Designing a nanobody against a monooxygenase

The target is antibiotic biosynthesis monooxygenase from Undibacterium: MFASGYYMTAELRIKDETRVDETLAALLKLASITRTEPGCRLFMLHQDVIDKQHLFLWEGWDNESALATHLAAPHTQTYFALDLTEVLLNVGTAALL

The starting nanobody, numbered sequentially along its chain like the target, is: QVQLVESVGGLVQPGDSLRLSCAASGPTRSIRSTAWFRQVPGKEREFVSHINWEDNTNYADSVEGRFTISRDSAKRTVYLQMNTLAPEDTAAYYCAASVLSGVGPDTPVVYFSWGQGTLVTVSS

Predicted structure:
């Protein structure tokens, strides 16, 4: 059930095909911590069933401030520092209710 | 992915003007705001100016009244008009793009894409 809020849809590409399992583990760890953030409503990782390096990330936030807090969070910055994925698309959306 | 390319900077005299551009390519609909930062070697990156997709603007106190940020959506380009330049404006200038429209414009971590930087030197 989707409520009002600030939603993000991202497409990611795993940079190194030999590190797919490592990258998935790092992203799942990021997701598990991110879901504990007070302003996080949704943080789900999906993998393309054909191209295993292609990922989708579905995010829901209370507002832009919640997303900004997440971007600044240590767990998020630690993941970014690993440089494991590239962002192909990142679009902010609003729920149509 | 979004790519940002700054125009060539330059060497100018105190009191001169210079206009920088930041051209975006790729899936630019991801961009809700663009900012300029600057960095002097050995110092932290400093916020300069910010503009969002609704043309709301923000300026650092040190540049307000002298610098103007603007955008041309048709060209997918953001401009920084720098007037009354002084030696303290000497820095590498970076543009950066965010999915946020107005939250944390002076906070580098909220920007997902950065240009390579362009050097502006104001002689002393």
């Amino acid at each position: 059930m989707f409520a009002s809020g600030y939603y993000m849809t991202a497409e990611l590409r795993i940079k190194d095909e030999t590190r797919v399992d490592e990258t998935l583990a790092a992203l799942l760890k990021l997701a598990s911590i991110t879901r504990t953030e007070p302003g996080c409503r949704l943080f789900m990782l999906h993998q393309d069933v054909i191209d295993k390096q292609h990922l989708f990330l579905w995010e829901g936030w209370d507002n832009e401030s919640a997303l900004a807090t997440h971007l600044a969070a240590p767990h998020t910055q630690t993941y970014f520092a690993l440089d494991l994925t590239e962002v192909l698309l990142n679009v902010g959306t609003a729920a149509l209710l | 992915q979004v790519q940002l390319v700054e125009s060539v900077g330059g060497l100018v005299q105190p009191g001169d003007s210079l206009r920088l551009s930041c051209a975006a390519s790729g899936p630019t609909r991801s961009i809700r705001s663009t900012a300029w930062f600057r960095q002097v070697p050995g110092k932290e990156r400093e916020f300069v100016s910010h503009i969002n997709w609704e043309d709301n603007t923000n300026y650092a106190d040190s540049v307000e009244g002298r610098f103007t940020i603007s955008r041309d959506s048709a060209k997918r380009t953001v401009y920084l008009q720098m007037n009354t330049l002084a030696p303290e404006d000497t820095a590498a200038y970076y543009c950066a793009a965010s999915v946020l429209s107005g939250v944390g414009p002076d906070t580098p971590v909220v920007y997902f894409s950065w240009g390579q930087g362009t050097l502006v030197t104001v002689s002393s």

All structures and binding effects here are computed estimates that only experiments could confirm.

1. What does R32Y do in the binder's CDR1 loop? Predicted affinity increases, and the variant becomes the running best. Tyr32 keeps the hydrogen bond that arginine made to the backbone of target Gly92, while binder Leu100 gains contact with target Leu71. The rigid ring may hold a bonding group in place better than a flexible arginine does.

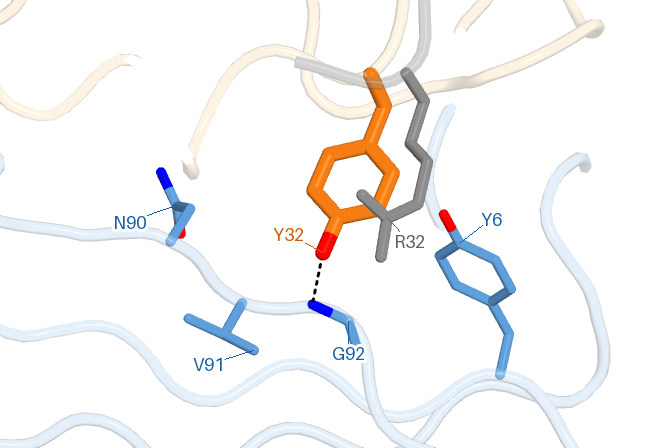
R32Y is shown beside target Asn90, Val91 and Gly92, with the old side chain gray, the new one orange and target residues blue. Only one of the repeated predictions is pictured each time, with dashes for its possible hydrogen bonds; the discussion ignores those that don't recur across predictions.

2. How does tyrosine fare nearby, in R29Y? This variant is expected to be a much weaker binder. Tyr29 rests against target Leu89 as arginine did, but binder Ser30 and Val99 both stop packing against target Asn90. The bulky ring may disturb the fit along this strand.

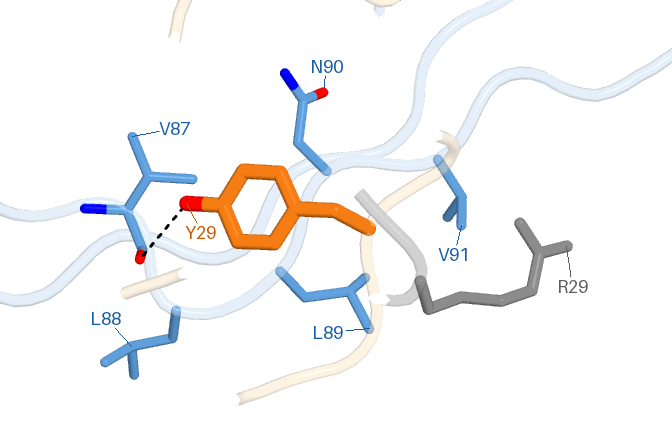
R29Y is shown with target residues Val87 through Val91.

3. What happens with L100S, in CDR3? Predicted affinity decreases sharply, and no reliable bound arrangement emerges. Leucine lay against Leu67, Ala68 and Leu71 on a target helix, a nonpolar patch that a small, polar serine is probably unable to cover.

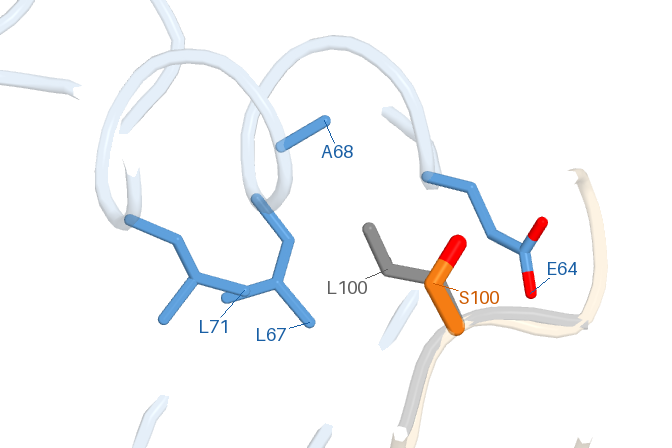
L100S is laid onto the earlier design's pose near target Leu67, Ala68 and Leu71.

4. What comes of combining Y32R/V99L/P105Y? The set is computed to be unfavorable. Arg32 only grazes target Tyr6 and lacks the bond to Gly92. Leu99 keeps valine's contacts with target Met8 and Asn90 and adds a backbone hydrogen bond to Tyr6, while position 105 makes no lasting contact either way. Binder Pro27, Leu100 and Val103 lose target Leu88, Leu71 and Ala68, respectively. Undoing round 1 plausibly contributes, though the mutations cannot be separated.

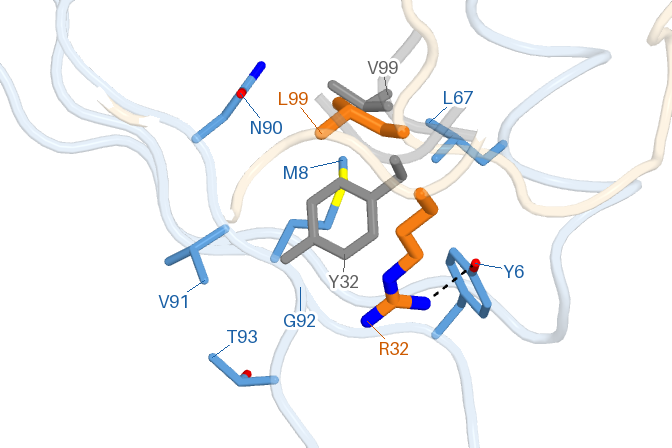
V99L and Y32R are shown near target Tyr6, Met8, Asn90 and Gly92.

5. What if Y32F removes just the hydroxyl? The mutation is expected to hurt. Phe32 sits against target Tyr6 and Gly92 but cannot form the hydrogen bond, and binder Pro27 and Leu100 lose target Leu88 and Leu71. This suggests that the hydroxyl contributes something the ring alone cannot.

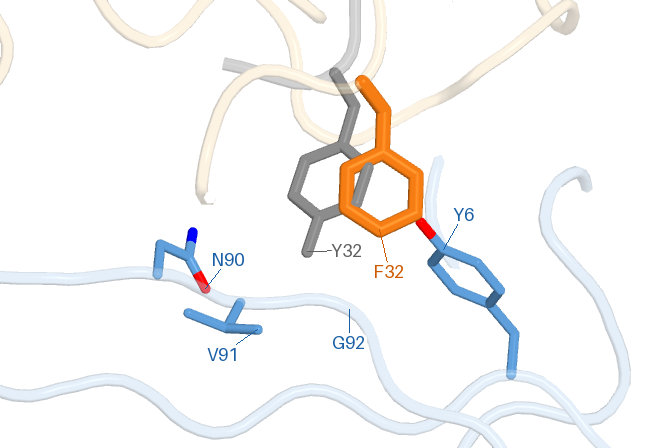
Y32F is shown with target Tyr6, Asn90, Val91 and Gly92.

6. How does CDR3 respond to V99L/L100Y/V110S? Predicted affinity decreases greatly, and the model cannot place the binder with confidence. Previously, Val99 touched target Met8 and Asn90, Leu100 covered the helical patch, and Val110 brushed target Ala68 and Leu71. Tyrosine may be too bulky at 100, but any of the mutations could contribute.

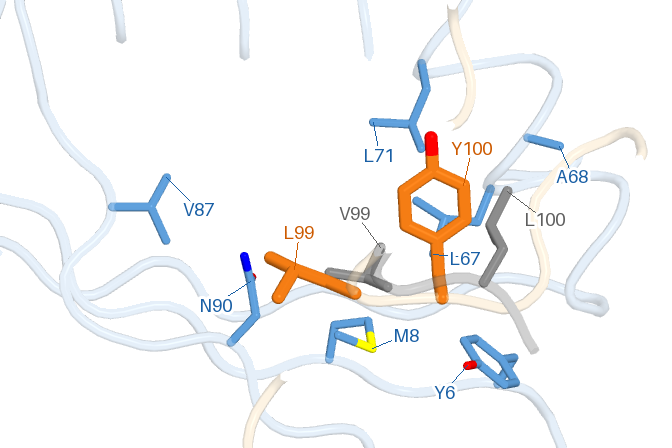
L100Y and V99L are laid onto the earlier design's pose near target Met8, Leu67, Leu71 and Asn90.

7. What about L100M/S101A/V110I? These mutations are computed to be strongly unfavorable, with no dependable pose. Methionine and isoleucine stay nonpolar but change the shapes facing the target helix, and alanine removes the hydroxyl that Ser101 bonded to target Glu64. Which change matters most is unresolved.

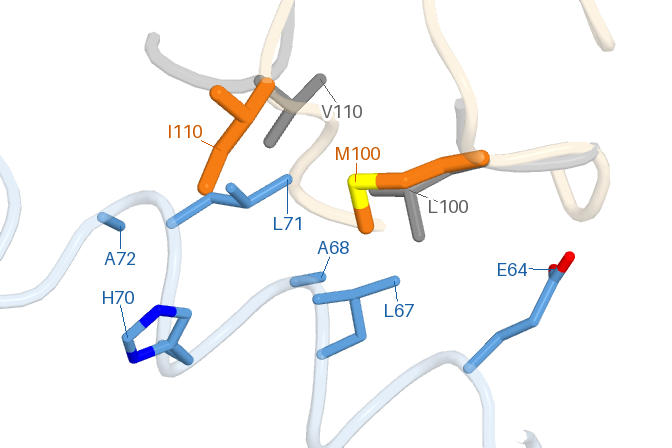
L100M and V110I are laid onto the earlier design's pose near target Leu67, Ala68, Leu71 and Ala72.

8. Where does L100K lead? The variant is expected to be a far weaker binder, and its position on the target is uncertain. Although target Glu64 is nearby, lysine brings a charge to the nonpolar surface of Leu67, Ala68 and Leu71. Taken with the other replacements, this suggests that leucine's shape and hydrophobicity suit the site.

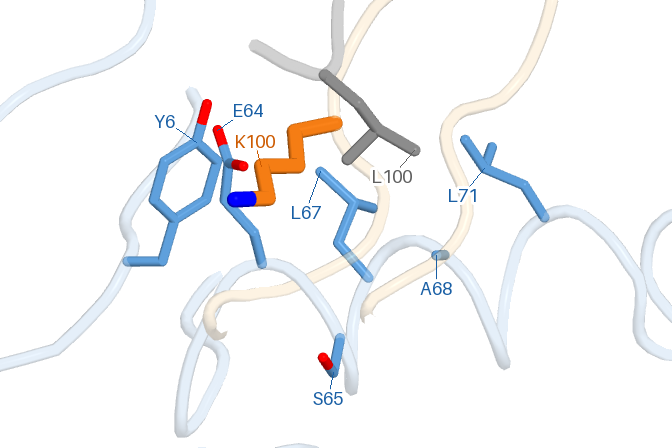
L100K is laid onto the earlier design's pose near target Glu64, Leu67, Ala68 and Leu71.

9. What is the effect of an amide at 32, through Y32Q? It is expected to hurt badly. Gln32 only skims target Gly92, without tyrosine's hydrogen bond, and binder Val103 loses its hold on target Glu64, Ser65 and Ala68. Being able to donate a hydrogen bond seems insufficient without the right reach and orientation.

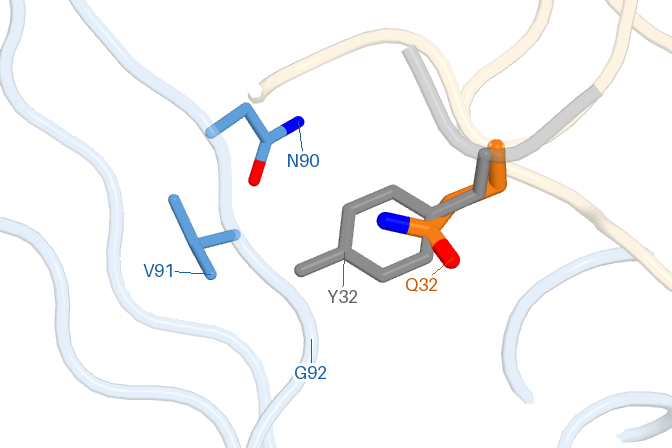
Y32Q is shown with target Asn90, Val91 and Gly92.

10. How does Y32R/V103G/V110Q turn out? Predicted affinity decreases steeply, leaving no trustworthy model of the complex. The set gives up the tyrosine bonded to target Gly92, removes the valine lying against target Glu64, Ser65 and Ala68, and puts a polar group at the edge of the helical patch. Each is a plausible cost, but none is isolated.

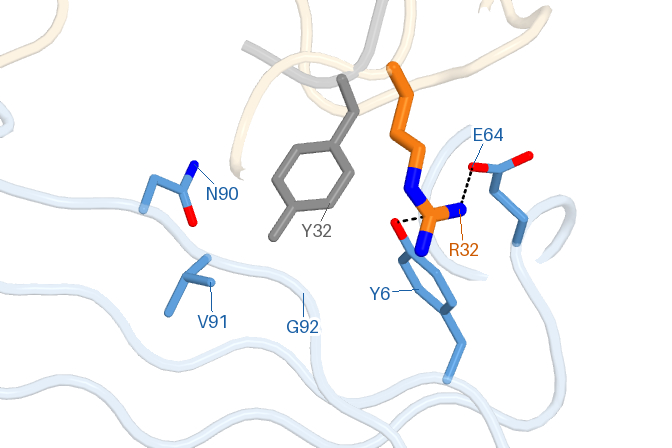
Y32R is shown near target Tyr6, Asn90, Val91 and Gly92.

11. What follows when G102N adds a side chain in CDR3? The mutation is computed to be favorable and joins Tyr32 in the running best. Asn102 keeps glycine's backbone hydrogen bond to target Glu64, while binder Ser101 loses its side-chain bond to that residue. The contacts do not explain the gain, although asparagine might steady the loop.

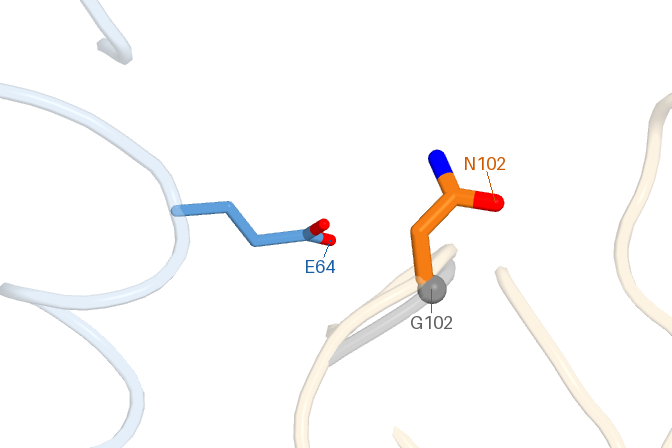
G102N is shown with target Glu64.

12. What does a much smaller hydroxyl-bearing residue do, in Y32S? The result is expected to be a weaker binder. Ser32 makes no persistent contact, so the bond to target Gly92 is gone, even as binder Ser101 regains its side-chain bond to target Glu64. Serine is probably too short to span the gap that tyrosine crosses.

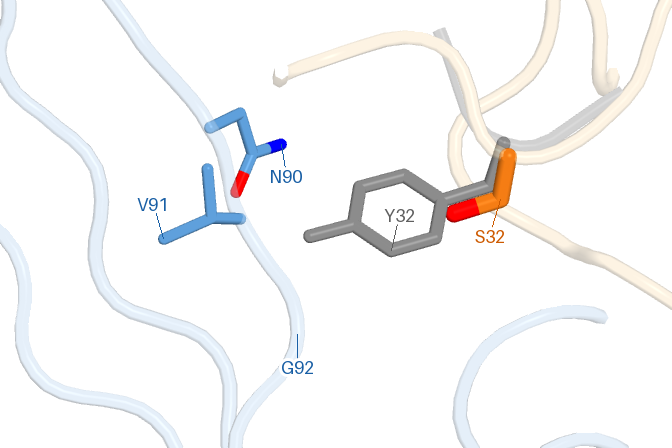
Y32S is shown with target Asn90, Val91 and Gly92.

13. What results from S30R/G104L/V109L? Predicted affinity decreases. Arg30 touches target Val87 and Asn90 and bonds to Asn90, but lacks serine's bond to that residue's backbone. Leu104 reaches target Ala68, where glycine had no steady contact, and Leu109 keeps target Gln77 but loses Ala72. Binder Pro27 and Val99 also lose target Leu88 and Met8. This round alone cannot assign the blame.

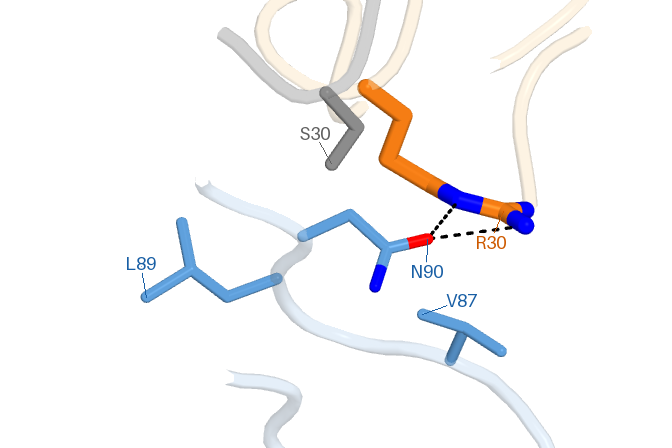
S30R is shown with target Val87, Leu89 and Asn90.

14. How does CDR1 take P27L? The mutation is computed to be highly unfavorable. Leu27 spreads across target Val87, Leu88 and Leu89, where proline touched only Leu88, and binder Ser101 recovers its side-chain bond to target Glu64. However, binder Gln1 loses its backbone hydrogen bond to target Glu86. Proline's hold on the loop's shape may matter more than extra contact.

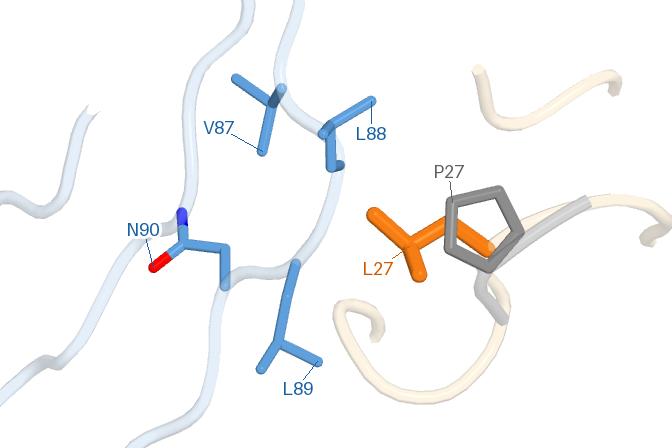
P27L is shown with target residues Val87 through Asn90.

15. What happens under S30K/Y32H/V109A? The set is expected to hurt severely, and no convincing pose is found. It replaces the side chains bonded to the backbone at target Asn90 and Gly92, and trims the valine touching target Ala72 and Gln77. Weakening the strand and helix contacts together may be too much.

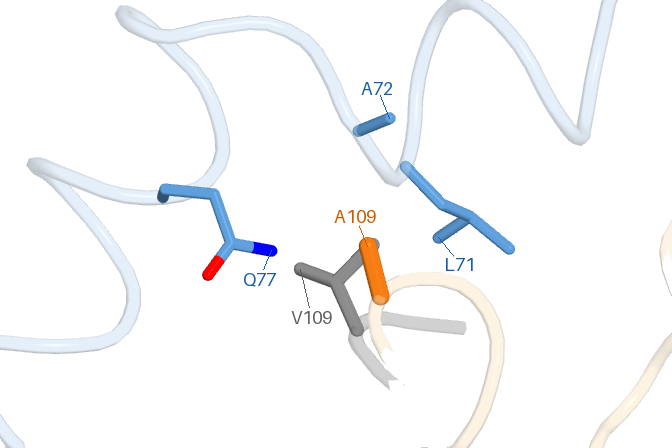
V109A is shown with target Leu71, Ala72 and Gln77.

16. What does G104L/T107E/V109L bring? This variant is expected to be a stronger binder and becomes the running best. Leu104 adds contact with target Ala68, and Leu109 retains target Ala72 and Gln77 while gaining a backbone hydrogen bond to Gln77. Glu107, like threonine, has no stable contact, and binder Arg29 gains packing against target Leu89 and Val91. Fuller coverage of the helices may explain the gain, though Glu107 could contribute indirectly.

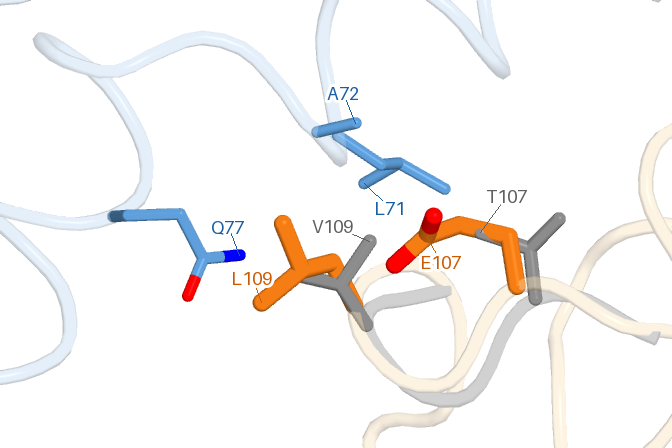
V109L and T107E are shown near target Leu71, Ala72 and Gln77.

17. What does S30R do on its own? Predicted affinity decreases. Arg30 lies against target Val87 and Asn90 but forfeits serine's hydrogen bond to the Asn90 backbone, and binder Arg29 loses target Leu89. A short hydroxyl-bearing side chain seems to fit this strand better, so S30R may also have contributed to the loss in round 13.

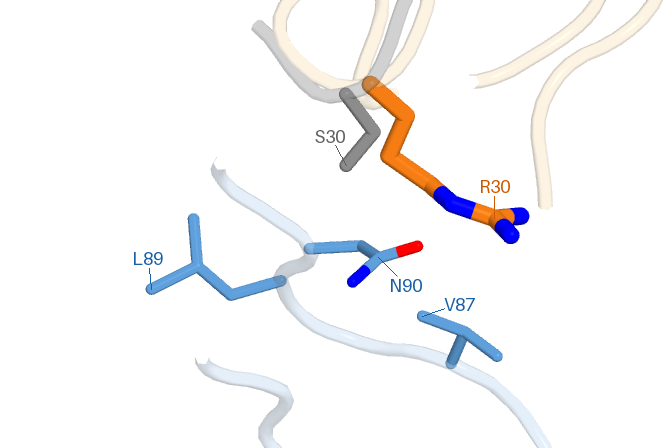
S30R is shown with target Val87, Leu89 and Asn90.

The best design overall comes from round 16 and carries R32Y/G102N/G104L/T107E/V109L. It has a confidently modelled interface and is expected to be a much stronger binder than the starting nanobody.

Its sequence is: QVQLVESVGGLVQPGDSLRLSCAASGPTRSIYSTAWFRQVPGKEREFVSHINWEDNTNYADSVEGRFTISRDSAKRTVYLQMNTLAPEDTAAYYCAASVLSNVLPDEPLVYFSWGQGTLVTVSS

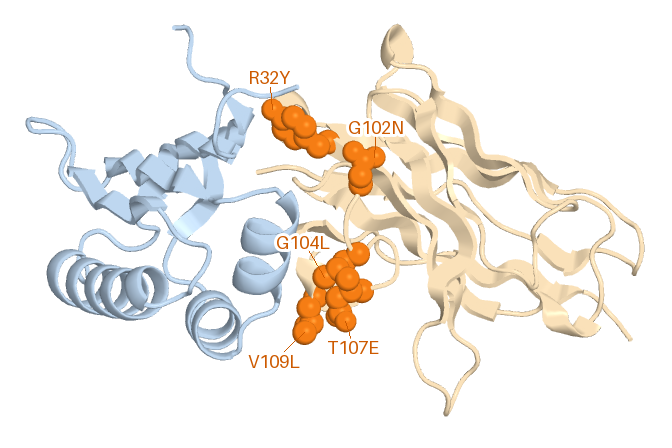
The whole final complex is shown with the target pale blue, the binder pale orange and the side chains that differ from the start as orange spheres.

Along the target's strand, the predictions favor binder side chains that reach its backbone: a small Ser30 for Asn90 and a long, rigid Tyr32 for Gly92. They also favor keeping Pro27 against target Leu88 and Arg29 against target Leu89 and Val91. Binder Gln1 and Val99 add contacts with target Glu86 and Asn90, respectively.

On the helices, the predictions favor aliphatic side chains, with binder Leu100 on target Leu67, Ala68 and Leu71, and Val103 beside it. Binder Leu104 on target Ala68 and Leu109 on target Ala72 and Gln77 are supported only as a set with Glu107. Target Glu64 is held by the backbones of binder residues 101 and 102, with asparagine preferred over glycine at 102.

The predictions argue against polar or charged replacements for Leu100, leucine at 27, tyrosine at 29, arginine at 30, and any side chain at 32 that misses the Gly92 backbone. Added contact at one position can come with a lower predicted affinity when nearby hydrogen bonds are lost.